# Fitting a minibinder to a bacterial histone-like protein

A surface that mixes positive charge with greasy side chains poses a double problem. A binder has to cover the hydrocarbon, yet any charged or polar group it hides from water needs a new partner. The target here, a bacterial histone family DNA-binding protein, presented such a surface, with lysines and arginines bordering a stretch of phenylalanines, leucines and isoleucines.

Target sequence: MTKTDLINKIAEDAGISKTAAAKAITAMTEGITEALKEKDGKIALIGFGTFSKAHREARTGRNPQTGKAIKIPARNVVKFTPGKKLKESI

The starting design was a helical minibinder of 92 residues: HEEDEDNLDPDDKELMKNLQTMARVFGLAIVEGKANGDPVEIATGAAGFMLVMDEYISDGYSEDQAFDEATKLFAKNLPPKAAKAFLRIMNQ

Backbone model:
């Protein structure tokens, strides 16, 4: 399933137009991604949680065919920290 | 020793905990949003799911592979009843 297929499915499930669903979901994901592009970027959603950029160091994975450890390169990742209210409800 | 075991382990544990937290929060938003007929909650959960898909895509997964991996992650981190509902939603 592609992102476009998921958006269309969400529109049907939510009982809203495909255009409205695409705009809402895209605005959320692109808004968060754009905020995280800034140096030390983050975006806090009051009463919900905070998205931030975290740096993942290189790490060891495992090659299933050889059994040998392999290095996974460092990169930035999306981090979500739930606010107190949300953390208590999950 | 820039790569002490403690440095590698804390980063991997934090990343995994972060992904598990996202899976639980946004997976529940999808399941509960559909059950409640709440389009804002559904859209919130879908946005979170797509952010997780983007992490897999950044690691070289195709869109279809990223969807499958994110779905497994979400189902693994939801309570059993919610996981069943989530899988029904995503596999339709």
């Amino acid at each position: 399933m592609t992102k476009t297929d998921l958006i269309n499915k969400i529109a049907e499930d939510a009982g809203i137009s495909k255009t409205a669903a695409a705009k809402a979901i895209t605005a959320m994901t692109e808004g968060i991604t754009e905020a995280l592009k800034e140096k030390d970027g983050k975006i806090a959603l009051i009463g919900f949680g905070t998205f931030s950029k975290a740096h993942r160091e290189a790490r060891t994975g495992r090659n299933p065919q050889t059994g040998k450890a392999i290095k996974i390169p460092a990169r930035n990742v999306v981090k979500f920290t739930p606010g107190k209210k949300l953390k208590e409800s999950i | 020793h820039e790569e002490d075991e403690d440095n590698l382990d804390p980063d991997d544990k934090e990343l995994m905990k972060n992904l598990q937290t996202m899976a639980r929060v946004f997976g529940l938003a999808i399941v509960e949003g559909k059950a409640n007929g709440d389009p804002v909650e559904i859209a919130t959960g879908a946005a979170g799911f797509m952010l997780v898909m983007d992490e897999y895509i950044s690691d070289g997964y195709s869109e279809d592979q990223a969807f499958d991996e994110a779905t497994k992650l979400f189902a693994k981190n939801l309570p059993p009843k919610a996981a069943k509902a989530f899988l029904r939603i995503m596999n339709q």

All structures and binding changes described here were computed predictions, and none was measured at the bench. Each design introduced one or two replacements into the template, meaning the best binder up to that point.

## Helix 1 along the target's strands

L15I left predicted binding essentially unchanged. In the binder's first helix, L15 had rested against target R56 and V77, whereas isoleucine reached only R56. Moving the branch point closer to the backbone apparently cost little, and the template kept its leucine.

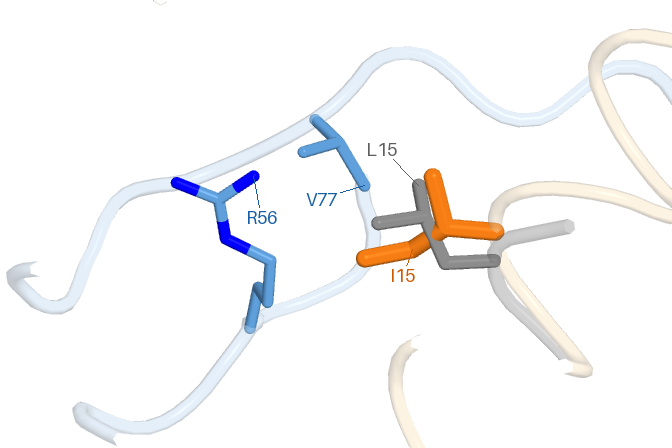
L15I beside target R56 and V77, with the old side chain in gray, the new one in orange and target residues in blue. In every panel, a dashed line is a polar contact in that particular model; only those that persist from model to model count as bonds in the text.

N18F caused a large predicted loss. Binder N18 had hydrogen-bonded to the backbone of target V78 and F80 while lying against K79. An amide can both donate and accept hydrogen bonds, which suits an exposed strand edge, and a bulky phenyl ring offers no substitute. That was a plausible cause, although the variant could not be placed reliably on the target. Asparagine stayed.

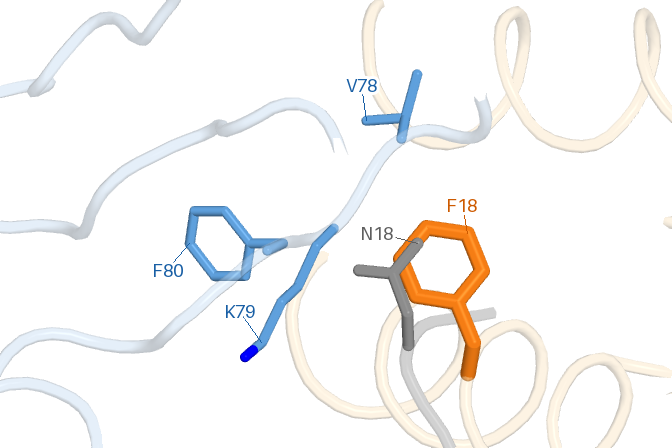
N18F with target V78, K79 and F80.

## Helix 2 and the target's helical face

With A43V+A46Y, the modelled interaction got stronger. Both positions lay in the binder's second helix. A43 had only grazed target I25 and M28, while valine settled against A24 and I25. Binder A46 had touched target I10 and I25, while tyrosine spanned L6, I10 and D13 and hydrogen-bonded to D13. The larger side chains probably filled space that the alanines had left open, though their contributions could not be separated. Both entered the template.

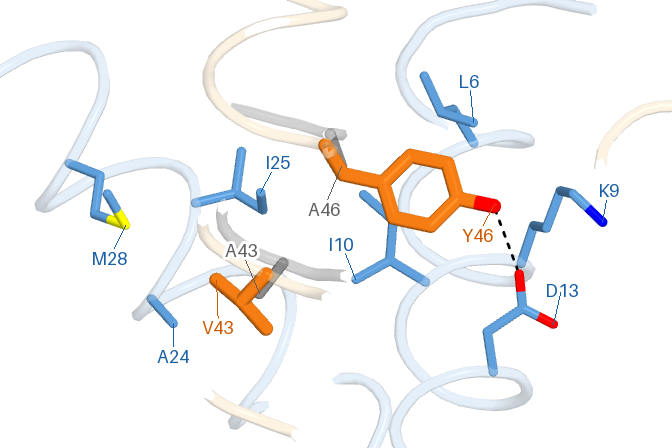
A43V+A46Y among target L6, I10, D13, A24, I25 and M28.

Y46F+E63R was a poorer predicted binder. Phenylalanine lay against target L6, K9 and I10 but had no hydroxyl to offer D13. In helix 3, binder E63 had contacted target T2 and K3 and bonded to the K3 backbone, whereas arginine merely brushed M1 and K3. The salt bridge from binder D54 to target K3 also disappeared. Either the missing hydroxyl or the charge reversal beside a lysine could have contributed, and neither replacement was kept.

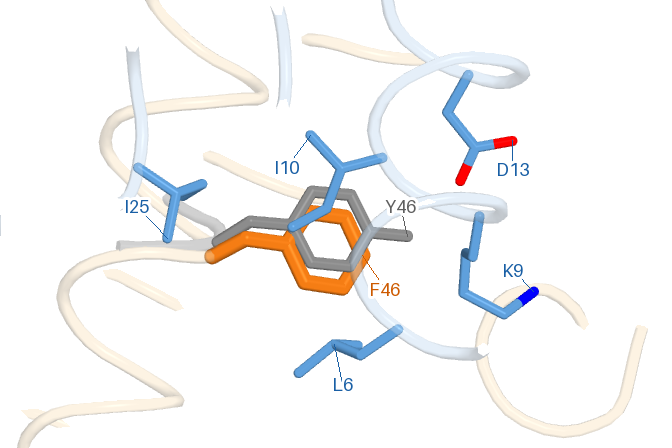
Y46F with target L6, K9, I10 and D13.

Predicted affinity was far lower for N18W+M50Q, which was set aside. Tryptophan removed the amide that bonded to the target's strand, and glutamine put a polar group where binder M50 had nestled against target K3, L6 and I25. No trustworthy bound arrangement emerged, so the new contacts were unknown. The result echoed N18F but left the separate effect of M50Q unresolved.

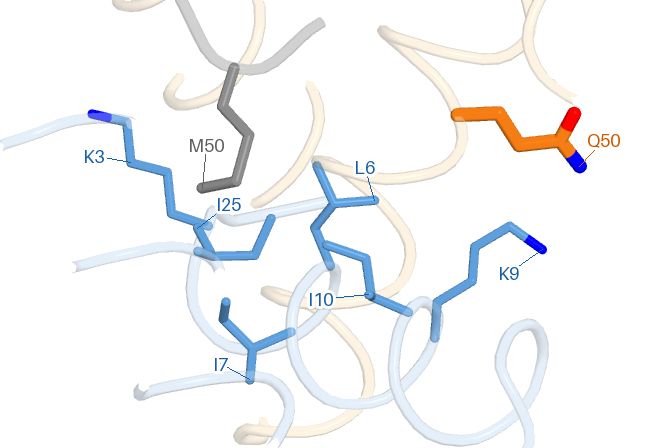
M50Q near target K3, L6, I7 and I25, with the variant laid onto the earlier design's pose.

## The charged rim of the strands

E14A+L28Q made no appreciable difference to predicted binding. In helix 1, E14 had formed a salt bridge with target K79, and L28 had leaned on target I90. Neither new side chain held a lasting contact. Those interactions seemed dispensable, perhaps because water competes well at an interface's edge. The template stayed as it was.

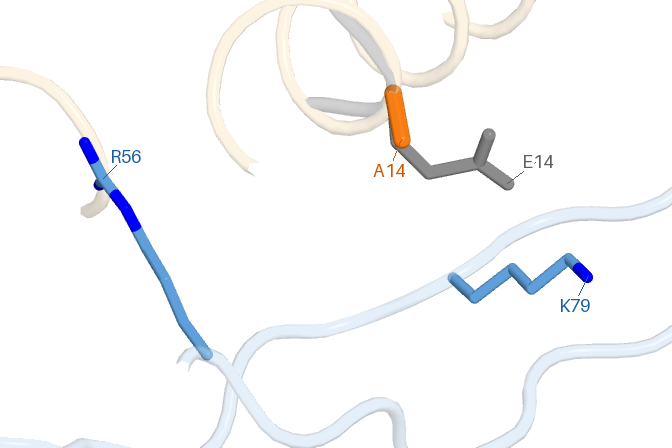
E14A with target R56 and K79.

Predicted affinity held level with N7D+D12E, and the pair was not adopted. Binder position 7, in a loop, made no consistent contact as either residue. At position 12 in helix 1, glutamate preserved aspartate's salt bridge to target R59 and added some packing against it, with no evident net benefit.

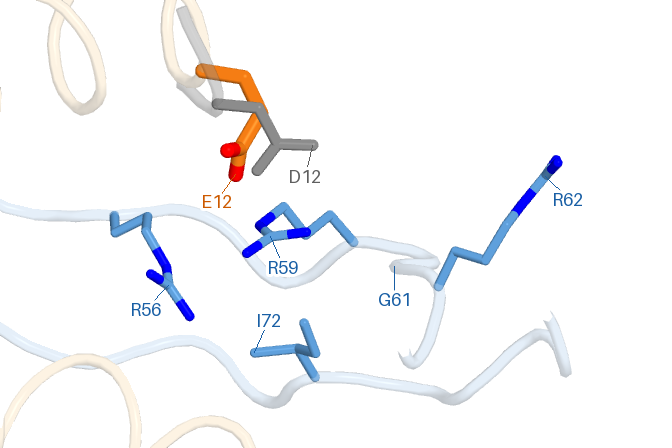
D12E near target R56, R59, R62 and I72.

E14F+L15F was neither a better nor a poorer predicted binder. Binder F14 lay against target K79 in place of the salt bridge, and F15 touched target V77 as the template's leucine had. The rings found no additional partners, and the template was retained.

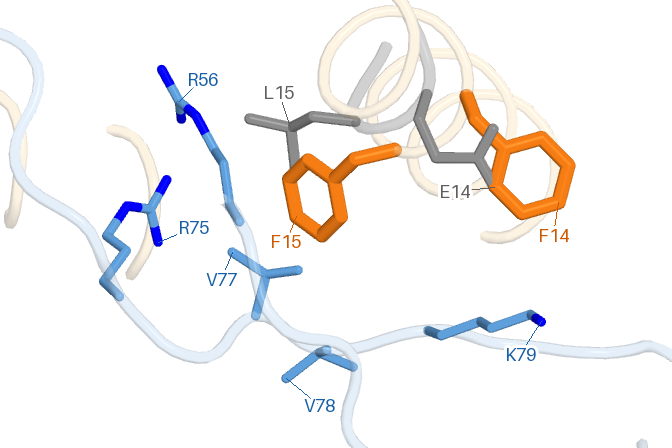
E14F+L15F alongside target R56, V77 and K79.

For D12A+D64E, the modelled interaction remained about as strong as before. Alanine gave up the salt bridge to target R59, and lengthening binder D64 in helix 3 sacrificed a hydrogen bond to the backbone of target M1. Elsewhere, binder M22 picked up target F51. The lost bonds may have been minor or compensated; neither replacement was carried forward.

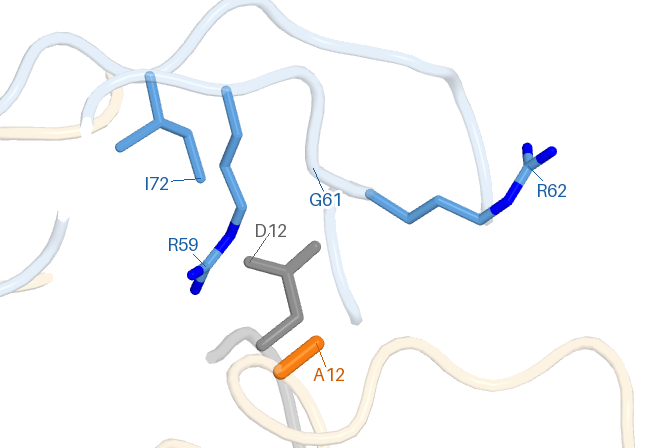
D12A with target R59, R62 and I72.

D12E+L15F produced a predicted gain. Binder E12 formed salt bridges to both target R56 and R59, where aspartate had reached only R59. Binder F15 covered target R56 as well as V77, and binder E55 gained hydrogen bonds with target R75 and V78.

Each replacement had already appeared in a pair that made no difference, which suggested cooperation here. The ring may have supported target R56 in a position where the longer acid could reach it. Both joined the template.

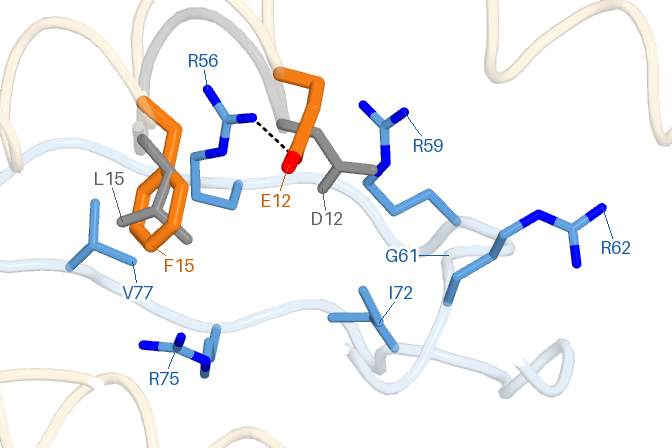
D12E+L15F with target R56, R59, R75 and V77.

Predicted binding was reduced by F15I+D59E. Isoleucine kept target R56 but let go of V77. In helix 2, the longer acid at position 59 traded a salt bridge with target R75 for bridges to R56 and R59, and touched I72. Meanwhile, binder E55 lost its hydrogen bonds to target R75 and V78 and its contact with V77. The new charge pairs apparently did not make up for a looser fit along the strand, so F15 and D59 remained.

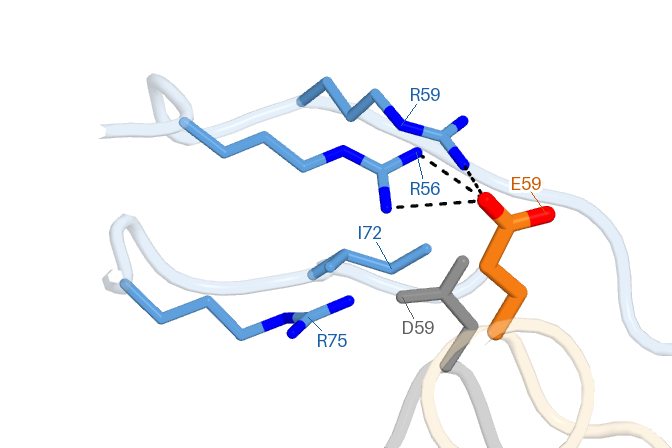
D59E among target R56, R59, I72 and R75.

## The aromatic cluster and the exposed backbone

F26Y weakened the modelled interaction. From helix 1, F26 had nested among target F48, F51 and F80, and tyrosine lost the contact with F80. A hydroxyl takes up room and is costly to bury without a partner, so this greasy cluster probably suited the plain ring better. The template kept phenylalanine.

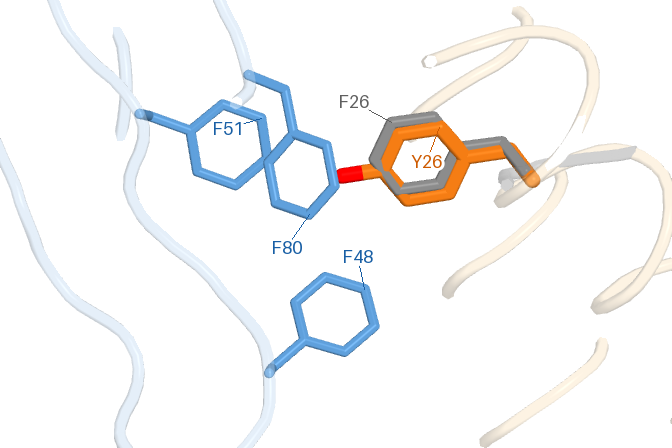
F26Y against target F48, F51 and F80.

D11N gave higher predicted affinity. Near the start of helix 1, D11 had made no stable contact, but asparagine rested on target E57 and hydrogen-bonded to the backbone of H55 and E57. The amide is almost the same size as the acid, yet it can donate hydrogen bonds, and removing the charge may also have eased repulsion from target E57. N11 became part of the template.

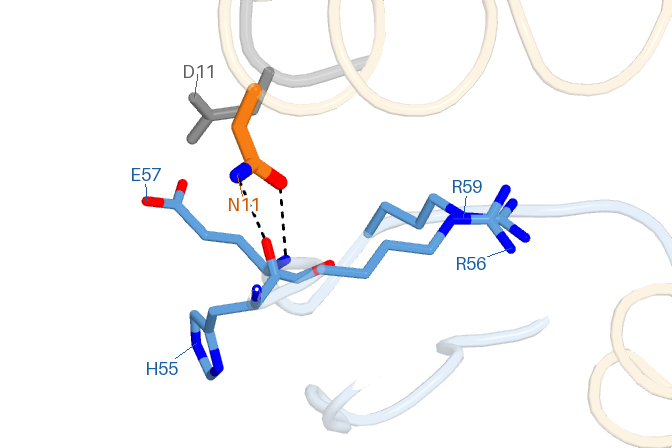
D11N beside target H55, R56, E57 and R59.

E14W+I57Y brought a predicted loss and was dropped. Tryptophan exchanged the salt bridge to target K79 for packing across A54, V77 and K79. In helix 2, I57 had skimmed target K3, and tyrosine found no regular partner. Binder N11 also lost both bonds to the target backbone, and binder V25 slipped off target F48. Since alanine and phenylalanine had been tolerated at position 14, these indirect changes seemed a likelier explanation than the missing salt bridge.

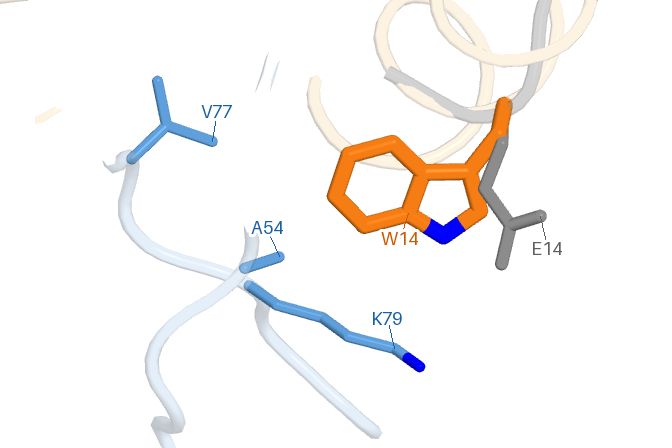
E14W with target A54, V77 and K79.

## Side chains facing the target's helices

Y46F on its own sharply reduced predicted binding. The ring still met target L6 and I10, but its packing and hydrogen bond with D13 were gone. Farther away, binder N11 lost its bonds to target H55 and E57, as binder E55 did its hydrogen bond to target R75. This design isolated the hydroxyl, which may have helped seat the whole binder. The contacts did not establish why the drop exceeded that of Y46F+E63R on an earlier template. Tyrosine was retained.

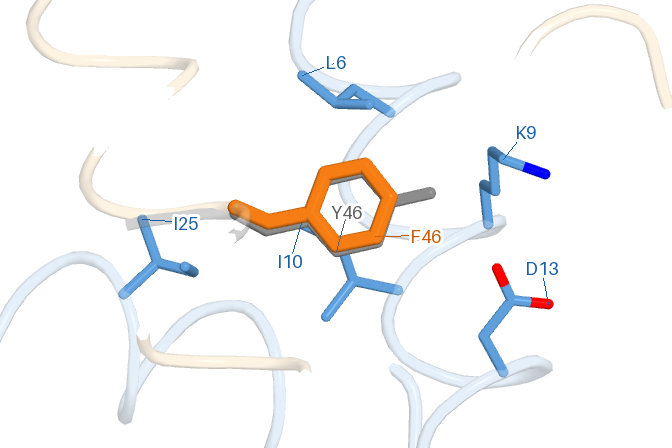
Y46F near target L6, I10, D13 and I25.

R24G+L51V lowered predicted affinity and was not kept. Glycine removed the contact between binder R24 and target I90, while valine in helix 2 touched target V78 instead of T29. Binder V25 and L28 also parted from target F48 and I90, respectively. Glycine could have loosened helix 1, or valine could have filled the space less well; the pair did not distinguish these possibilities.

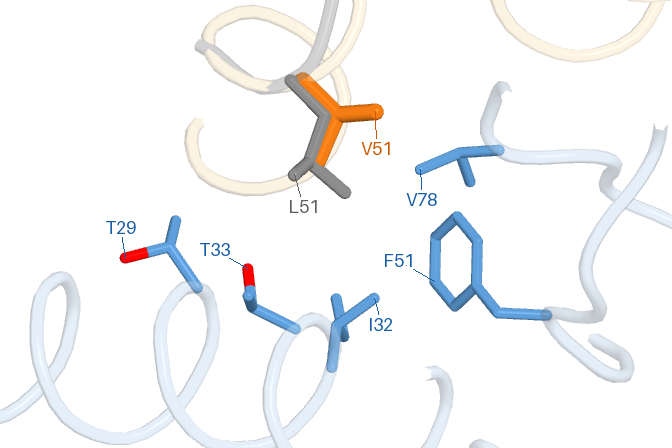
L51V among target T29, I32, F51 and V78.

## The interface as a whole

The best design carried D11N+D12E+L15F+A43V+A46Y and was a far better predicted binder than the start, with a confidently modelled interface.

Its sequence was: HEEDEDNLDPNEKEFMKNLQTMARVFGLAIVEGKANGDPVEIVTGYAGFMLVMDEYISDGYSEDQAFDEATKLFAKNLPPKAAKAFLRIMNQ

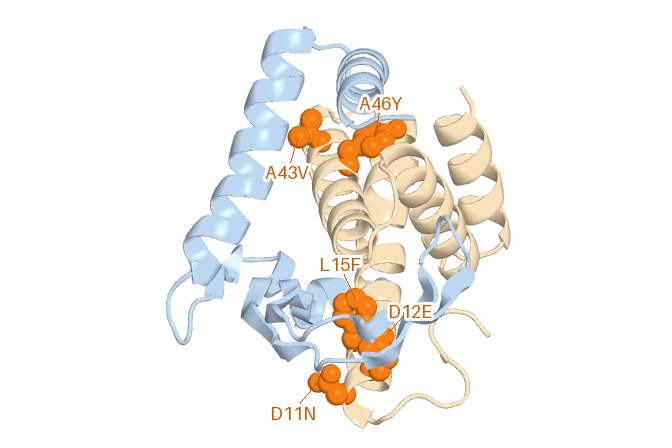
The whole final complex, with the target in pale blue, the binder in pale orange and side chains that differ from the start as orange spheres.

The predictions favored a hydrophobic center held between well-placed polar groups. On the binder, that meant phenylalanine at 26 for the target's aromatic cluster and tyrosine at 46 to cover target L6 and I10 while bonding to D13, accompanied by a compact valine at 43. Along the target's exposed backbone, they favored small amides at binder positions 11 and 18. Near target R56 and R59, they preferred glutamate at 12 together with phenylalanine at 15.

The clearest things to avoid were a bulky aromatic at binder position 18, an added hydroxyl at 26 and a missing one at 46. Evidence for preserving binder R24, M50, L51, D59 and E63 was less direct, because each was replaced only as part of a pair. Despite the target's many positive charges, individual salt bridges at the rim could be given up with little predicted cost, whereas designs that lost the hydrogen bonds of binder N11, N18 or Y46 were consistently poorer predicted binders.